# Nanobody variants against a DUF1330 protein

The target was a DUF1330 domain-containing protein from Gammaproteobacteria.

Target sequence: MNKKGYLLAELTITDPSVFYEDYMTKVKPILKKFEAKFLVATDSPEVIEGERVVPRVIFLEFSSVEKAREFYYSPEYEDIIDFRFKSSSAHLYILDGLPG

Starting nanobody, numbered sequentially along the chain: QVQLQESGGGLVQPGSSLRLSCAASGFKKPNGFMHWVRQAPGKGPEWVSIIIGESSITNYATSVKGRFSISRDNPSKTLYLQMNSLRPEDSAVYYCARYAYLGPSGGSLDNFKYRGQGTQVTVSS

A model of the two together, with the target as the first chain:
């Protein structure tokens, strides 16, 4: 089986209007084009250990890590990424899945 | 019209440093994703580095991480690649590029909608 690729984002939303009305409406069709599957999208992750505040978690699956990179670095995403930068702060990771 | 123009290449000895420049003009969004890509004779293109946003987010190919540094000066619309500890395997034509169709590893210079003419870097003893 081919290894999947993943994108994990921990987000703090600083302007909900711009984030949900501008960014999310524009990124969803782009994610669909790159065949991203939402595995997790939560505004209330349960923090079990650690002191880091984690108000929102997004976890996406792509058919490969290369596809995740194609999405993130695409001209389509480039055109709209500033809506996320203006409206949130993030720790964002692209992760290579394990085989199988 | 969109133009990208690289400069700063040359012939240097191993261990030397060079700074490449890329003058960009004509883009509606000047602070977009900018890339450095290189191509050695007889080889396919190799992605080198990217800068995203207003210079806060950068990434590098494993082969150059720790030795190369990408930056830009937004007022002058100039992209830079600082290359330290140069090795013979860094010899290539270096291109600045924008709008990657298949991500940074697309395998062809045509993966980028825009690129300059290139600047030659030769590292030789």

All structures and effects on binding were computed rather than measured.

## CDR contacts around target Glu78

Round 1. Predicted binding change for K29N with N59I: essentially none. In the binder's CDR1, Asn29 kept the hydrogen bond that Lys29 had made to the backbone of target Glu78, but lost the salt bridge to target Asp82. In CDR2, Asn59 had only grazed target Tyr73, and Ile59 made no lasting contact. Packing gained elsewhere may have offset the losses. The starting design remained the running best.

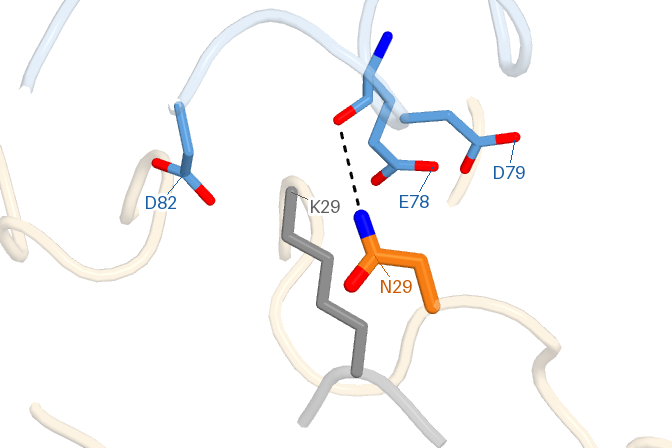
K29N beside target Glu78, Asp79 and Asp82, with the old side chain gray, the new one orange and target residues blue. The close-ups each come from a single predicted structure, whose polar contacts are dashed; the text follows the consensus of the predictions, so the two can differ.

Round 2. Logged Y99N, and predicted affinity worsened. Tyr99 in the binder's CDR3 had rested against target Pro75 and Glu78, and the variant could not be placed reliably. A small polar amide probably could not replace the ring's broad packing surface.

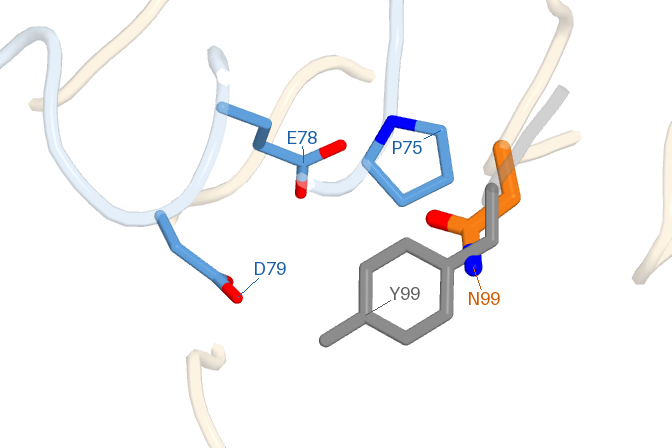
Y99N near target Pro75, Glu78 and Asp79.

Round 3. The binder bearing R98D and A100W was predicted to engage the target less tightly than the running best. In CDR3, Arg98 had formed a salt bridge with target Glu78, while Ala100 skimmed target Tyr73, Ser74 and Pro75. No dependable pose emerged. Charge repulsion from aspartate, crowding by tryptophan, or both could have been responsible.

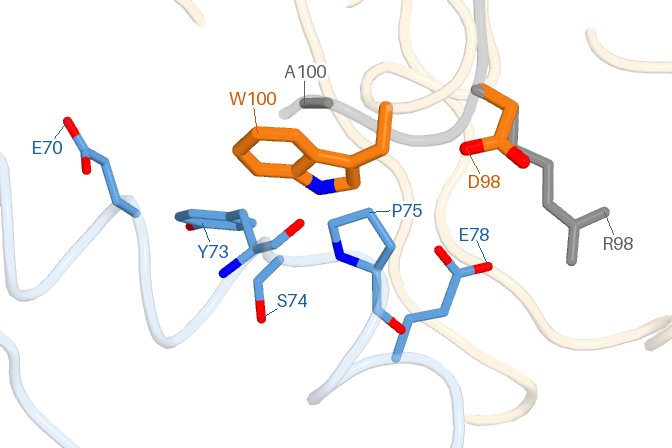
R98D and A100W laid onto the earlier design's pose, with target Glu70, Tyr73, Ser74, Pro75 and Glu78.

## CDR2 and the target's aromatic patch

Round 4. With I52V on the binder, predicted affinity roughly matched the running best. Binder Ile52 had packed against Tyr72 and Phe85, both on target helices. The shorter valine retained only Phe85, apparently at little cost, and was not carried forward.

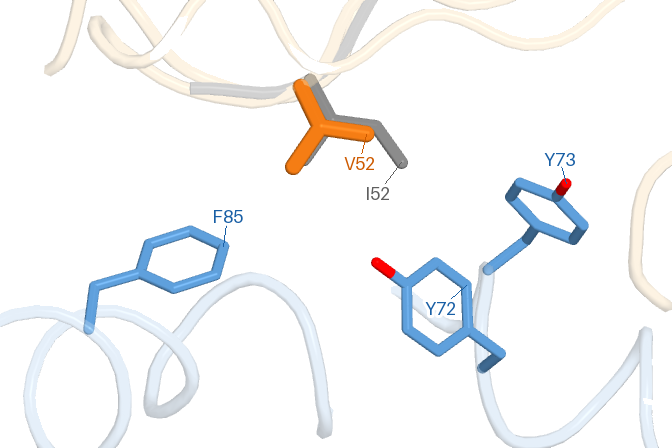
I52V beside target Tyr72, Tyr73 and Phe85.

Round 5. Put simply, I52F with P104E was expected to make the binder stick less tightly. The pair put a rigid ring at binder position 52 and a charge in place of CDR3 Pro104, which had leaned on target Tyr73. The resulting pose was uncertain, and this round could not separate the two effects.

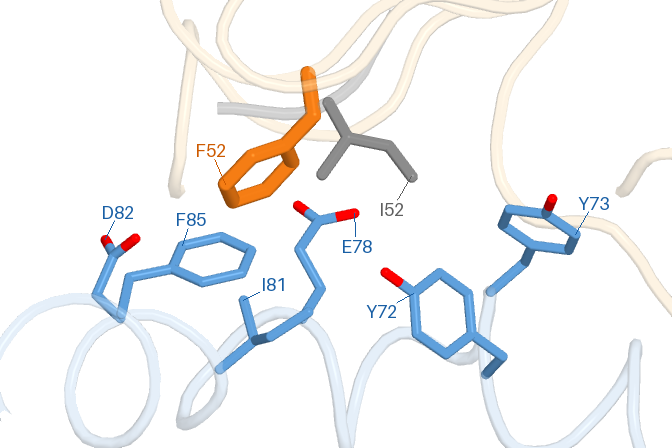
I52F among target Tyr72, Tyr73, Glu78, Ile81, Asp82 and Phe85.

Round 6. Predicted binding change for I52L with Y99G: a decrease. Leucine kept binder position 52 hydrophobic, whereas glycine removed the ring that had covered target Pro75 and Glu78. The new contacts were unresolved. Losing the ring was a plausible cause given round 2, but leucine's own effect remained unknown.

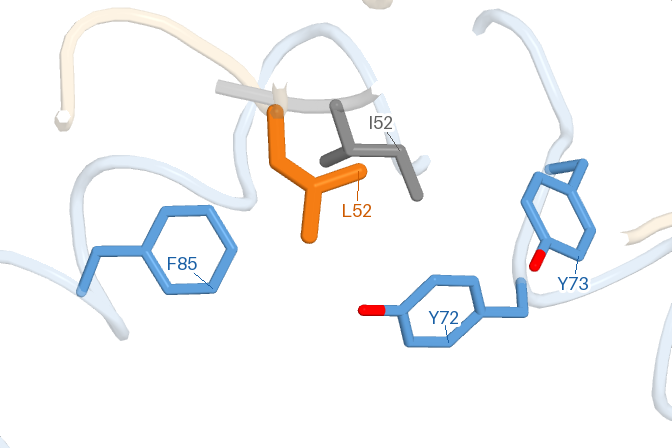
I52L near target Tyr72, Tyr73 and Phe85.

## The loops along the target's helices

Round 7. Logged F33P, and modelled affinity fell. Phe33 in the binder's CDR1 had nestled against target Tyr73, Glu78 and Ile81, with a backbone hydrogen bond to that glutamate. Proline lacks both an aromatic ring and a backbone NH, so it may have disrupted both kinds of contact, although no trustworthy pose showed this.

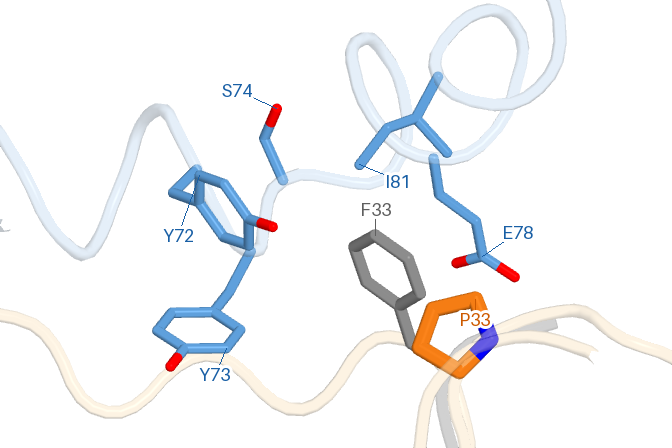
F33P laid onto the earlier design's pose, with target Tyr72, Tyr73, Ser74, Glu78 and Ile81.

Round 8. The binder bearing K29H was predicted to hold the target less tightly than the running best. Its placement was unclear. Histidine is mostly neutral and an unlikely salt-bridge partner for target Asp82, yet the round 1 variant had tolerated losing that bridge. The ring's shape may have mattered, but the contacts did not settle it.

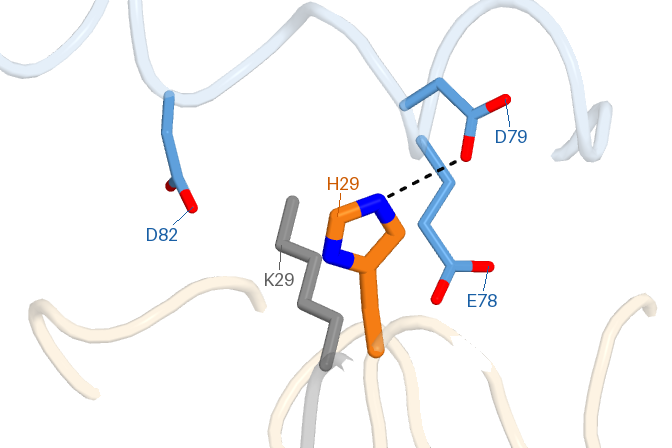
K29H beside target Glu78, Asp79 and Asp82.

Round 9. With G103A on the binder, computed affinity decreased relative to the running best. Gly103 in CDR3 had only brushed target Arg69 and Glu70, and the variant gave no clear pose, so contacts explained little. The loop may have needed glycine's small size or backbone freedom.

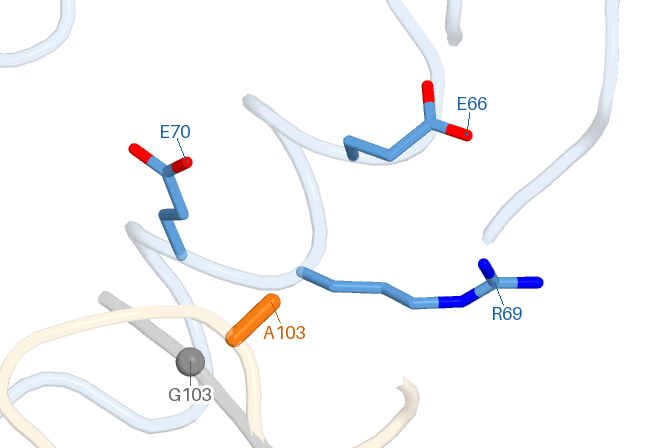
G103A near target Glu66, Arg69 and Glu70.

Round 10. In short, R98Y loosened the predicted binding. No reliable arrangement was found, but neutral tyrosine could not have reproduced binder Arg98's salt bridge with target Glu78. Together with round 3, this suggested that the position needed a positive charge.

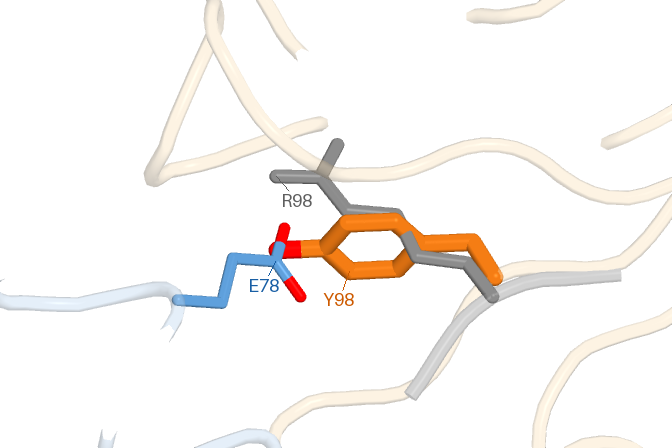
R98Y laid onto the earlier design's pose, with target Glu78.

Round 11. Predicted binding change for I52F alone: a decrease. Thus one mutation from round 5 was unfavorable by itself. The geometry was again uncertain, but a rigid ring perhaps fitted poorly against target Tyr72 and Phe85, where isoleucine and valine had been accommodated.

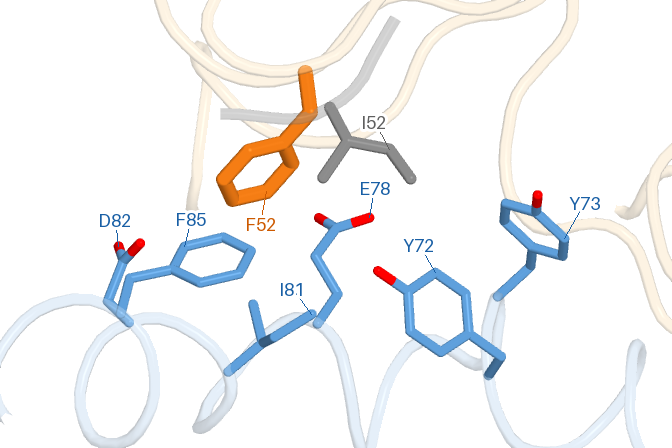
I52F with target Tyr72, Tyr73, Glu78, Ile81, Asp82 and Phe85.

Round 12. Logged Y99V, and expected affinity worsened. Like the asparagine and glycine variants at binder position 99, this one lacked a convincing pose. Hydrophobicity alone seemed insufficient, and packing against target Pro75 and Glu78 probably relied on tyrosine's reach and flat face.

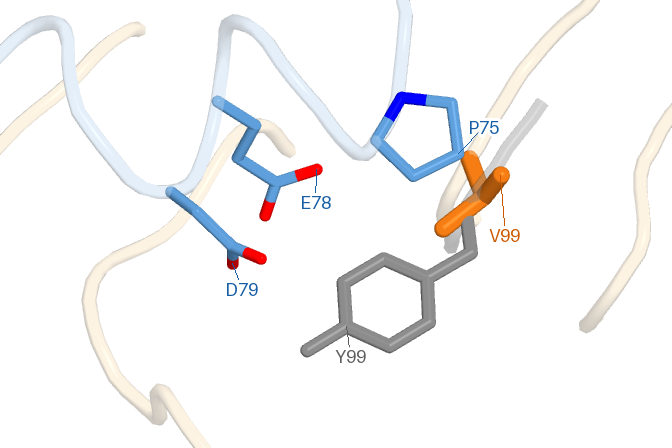
Y99V beside target Pro75, Glu78 and Asp79.

Round 13. The binder bearing I57Y and A100F was modelled as engaging less tightly than the running best. Ile57 in CDR2 had lain against target Phe85, while binder Ala100 had made only glancing contact. Either new ring might have crowded the interface, but the complex was too uncertain to tell.

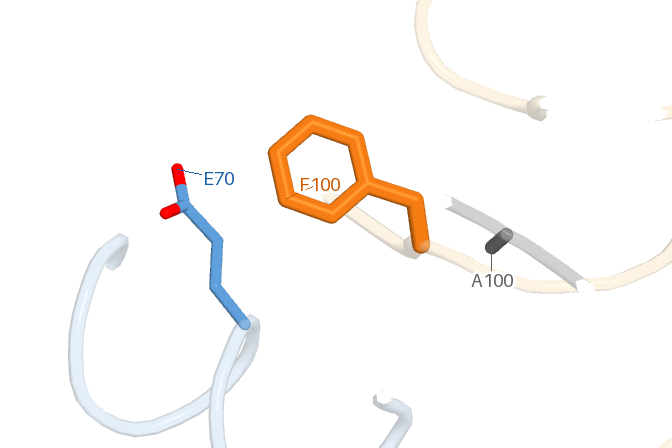
A100F near target Glu70.

Round 14. With G32H and G103H on the binder, predicted affinity dropped below the running best, still the starting design. Gly32 in CDR1 had scarcely reached target Glu78, and Gly103 in CDR3 had already proved sensitive to alanine. The variant's position was unresolved, though added bulk could have distorted either loop.

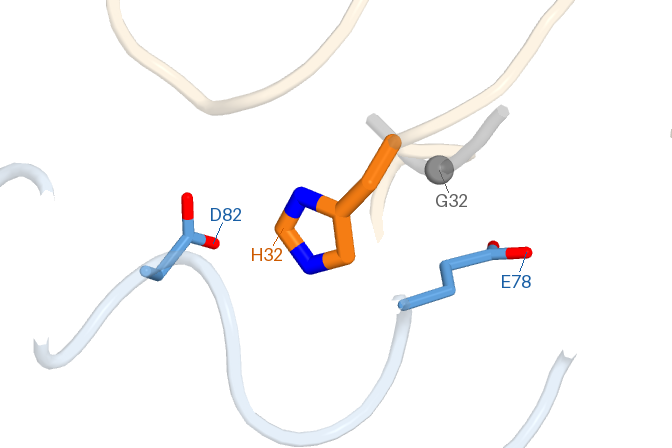
G32H beside target Glu78 and Asp82.

## Around target Asp82 and Phe85

Round 15. Put simply, I52M was predicted to make the binder stick far more tightly, and this variant became the running best. Binder Met52 touched target Tyr72 and Phe85, just as isoleucine had, so its partners alone did not explain the large gain. A flexible, unbranched chain may have fitted those rings better than branched or aromatic side chains did.

Elsewhere, binder Phe33 added packing against target Tyr72, and binder Lys29 lost its hydrogen bond to the backbone of target Glu78. Binder Glu54 gained a backbone hydrogen bond to target Asp82, although their negative charges now lay close together.

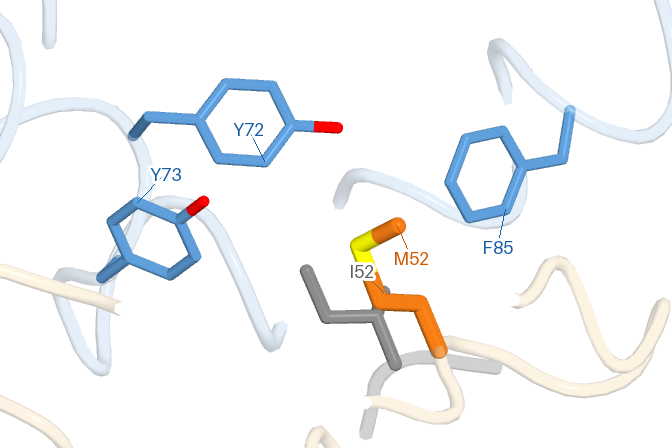
I52M beside target Tyr72, Tyr73 and Phe85.

Round 16. Predicted binding change for S55L, added to the Met52 design: essentially none. Ser55 in CDR2 had hardly met target Asp82 and Phe85, whereas leucine settled against the latter. Binder Glu54 gained a salt bridge with target Lys86, but binder Leu102 and Ser105 lost their packing against target Glu66 and Arg69, respectively. These changes may have cancelled, and the mutation was not kept.

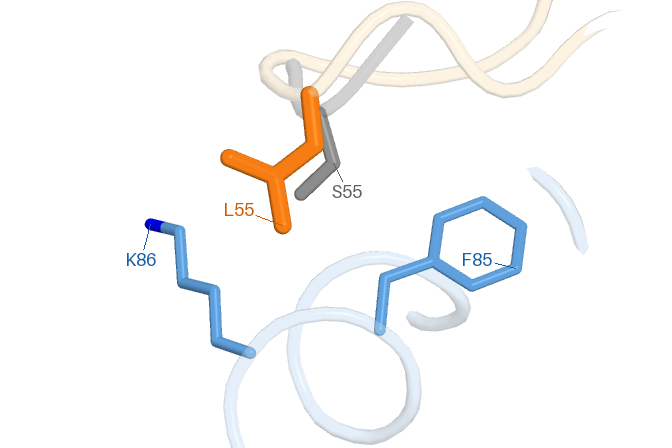
S55L near target Phe85 and Lys86.

Round 17. Logged G32H with P104I, and predicted affinity worsened sharply. Binder Gly32 had sat at the edge of target Glu78, and binder Pro104 against target Tyr73. The variant had no credible pose and was set aside. Glycine and proline both shape loops, so either replacement might have displaced nearby contacts, but neither was tested alone.

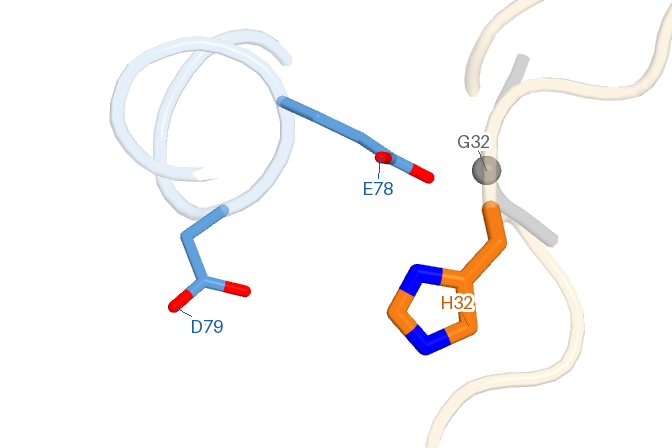
G32H beside target Glu78 and Asp79.

Round 18. The binder bearing E54L and A100G was predicted to engage the target more tightly than the running best, and both mutations were kept. Leu54 in CDR2 preserved the backbone hydrogen bond and packing with target Asp82 while removing the neighboring negative charge. Binder Gly100, like alanine, only grazed target Tyr73.

The CDR3 contacts also shifted. Binder Tyr101 gained a hydrogen bond to the backbone of target Glu66 and packed against target Arg69 and Tyr73. Binder Leu102, Pro104 and Ser105 lost their packing against target Glu66, Tyr73 and Arg69, respectively. Reduced repulsion, a freer loop, or both could have produced the gain.

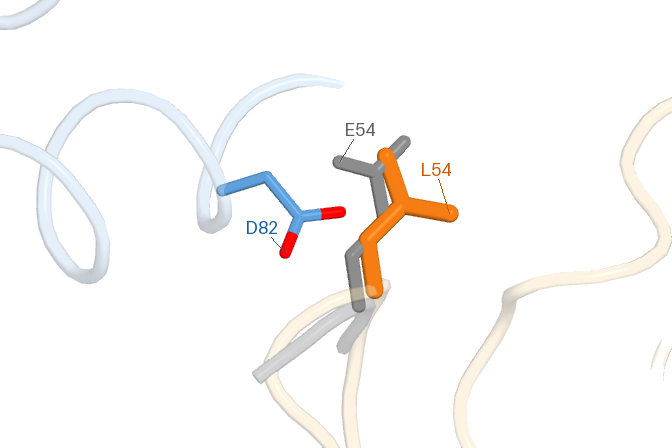
E54L beside target Asp82.

## The whole interface

The overall best design carried I52M, E54L and A100G. Its predicted binding was far better than that of the start, and its interface was modelled with moderate confidence.

Final sequence: QVQLQESGGGLVQPGSSLRLSCAASGFKKPNGFMHWVRQAPGKGPEWVSIIMGLSSITNYATSVKGRFSISRDNPSKTLYLQMNSLRPEDSAVYYCARYGYLGPSGGSLDNFKYRGQGTQVTVSS

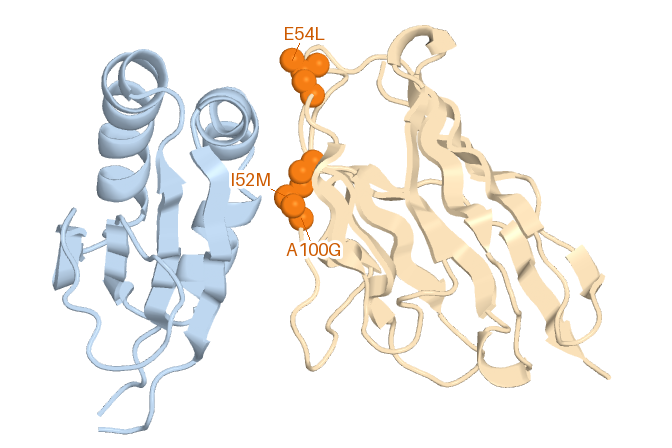
The final complex, with the target pale blue, the binder pale orange and side chains that differ from the start as orange spheres.

The predictions favored hydrophobic coverage of target Tyr72, Tyr73 and Phe85, supplied by binder Phe33, Ile50, Met52, Ile57 and Tyr101. Flexible methionine was the best side chain tried at position 52. They also favored positive Arg98 on the binder opposite target Glu78, and the broad ring of binder Tyr99 against target Pro75. An uncharged binder residue 54 beside target Asp82 and glycine at binder position 100 were supported only as a pair.

On the binder, the predictions argued against histidine at 29, proline at 33, phenylalanine at 52, loss of the positive charge at 98, smaller residues at 99 and even alanine in place of Gly103. Bulky rings at 32, 57 or 100 and replacements of Pro104 also warranted caution, although they were seen only in combination with other mutations.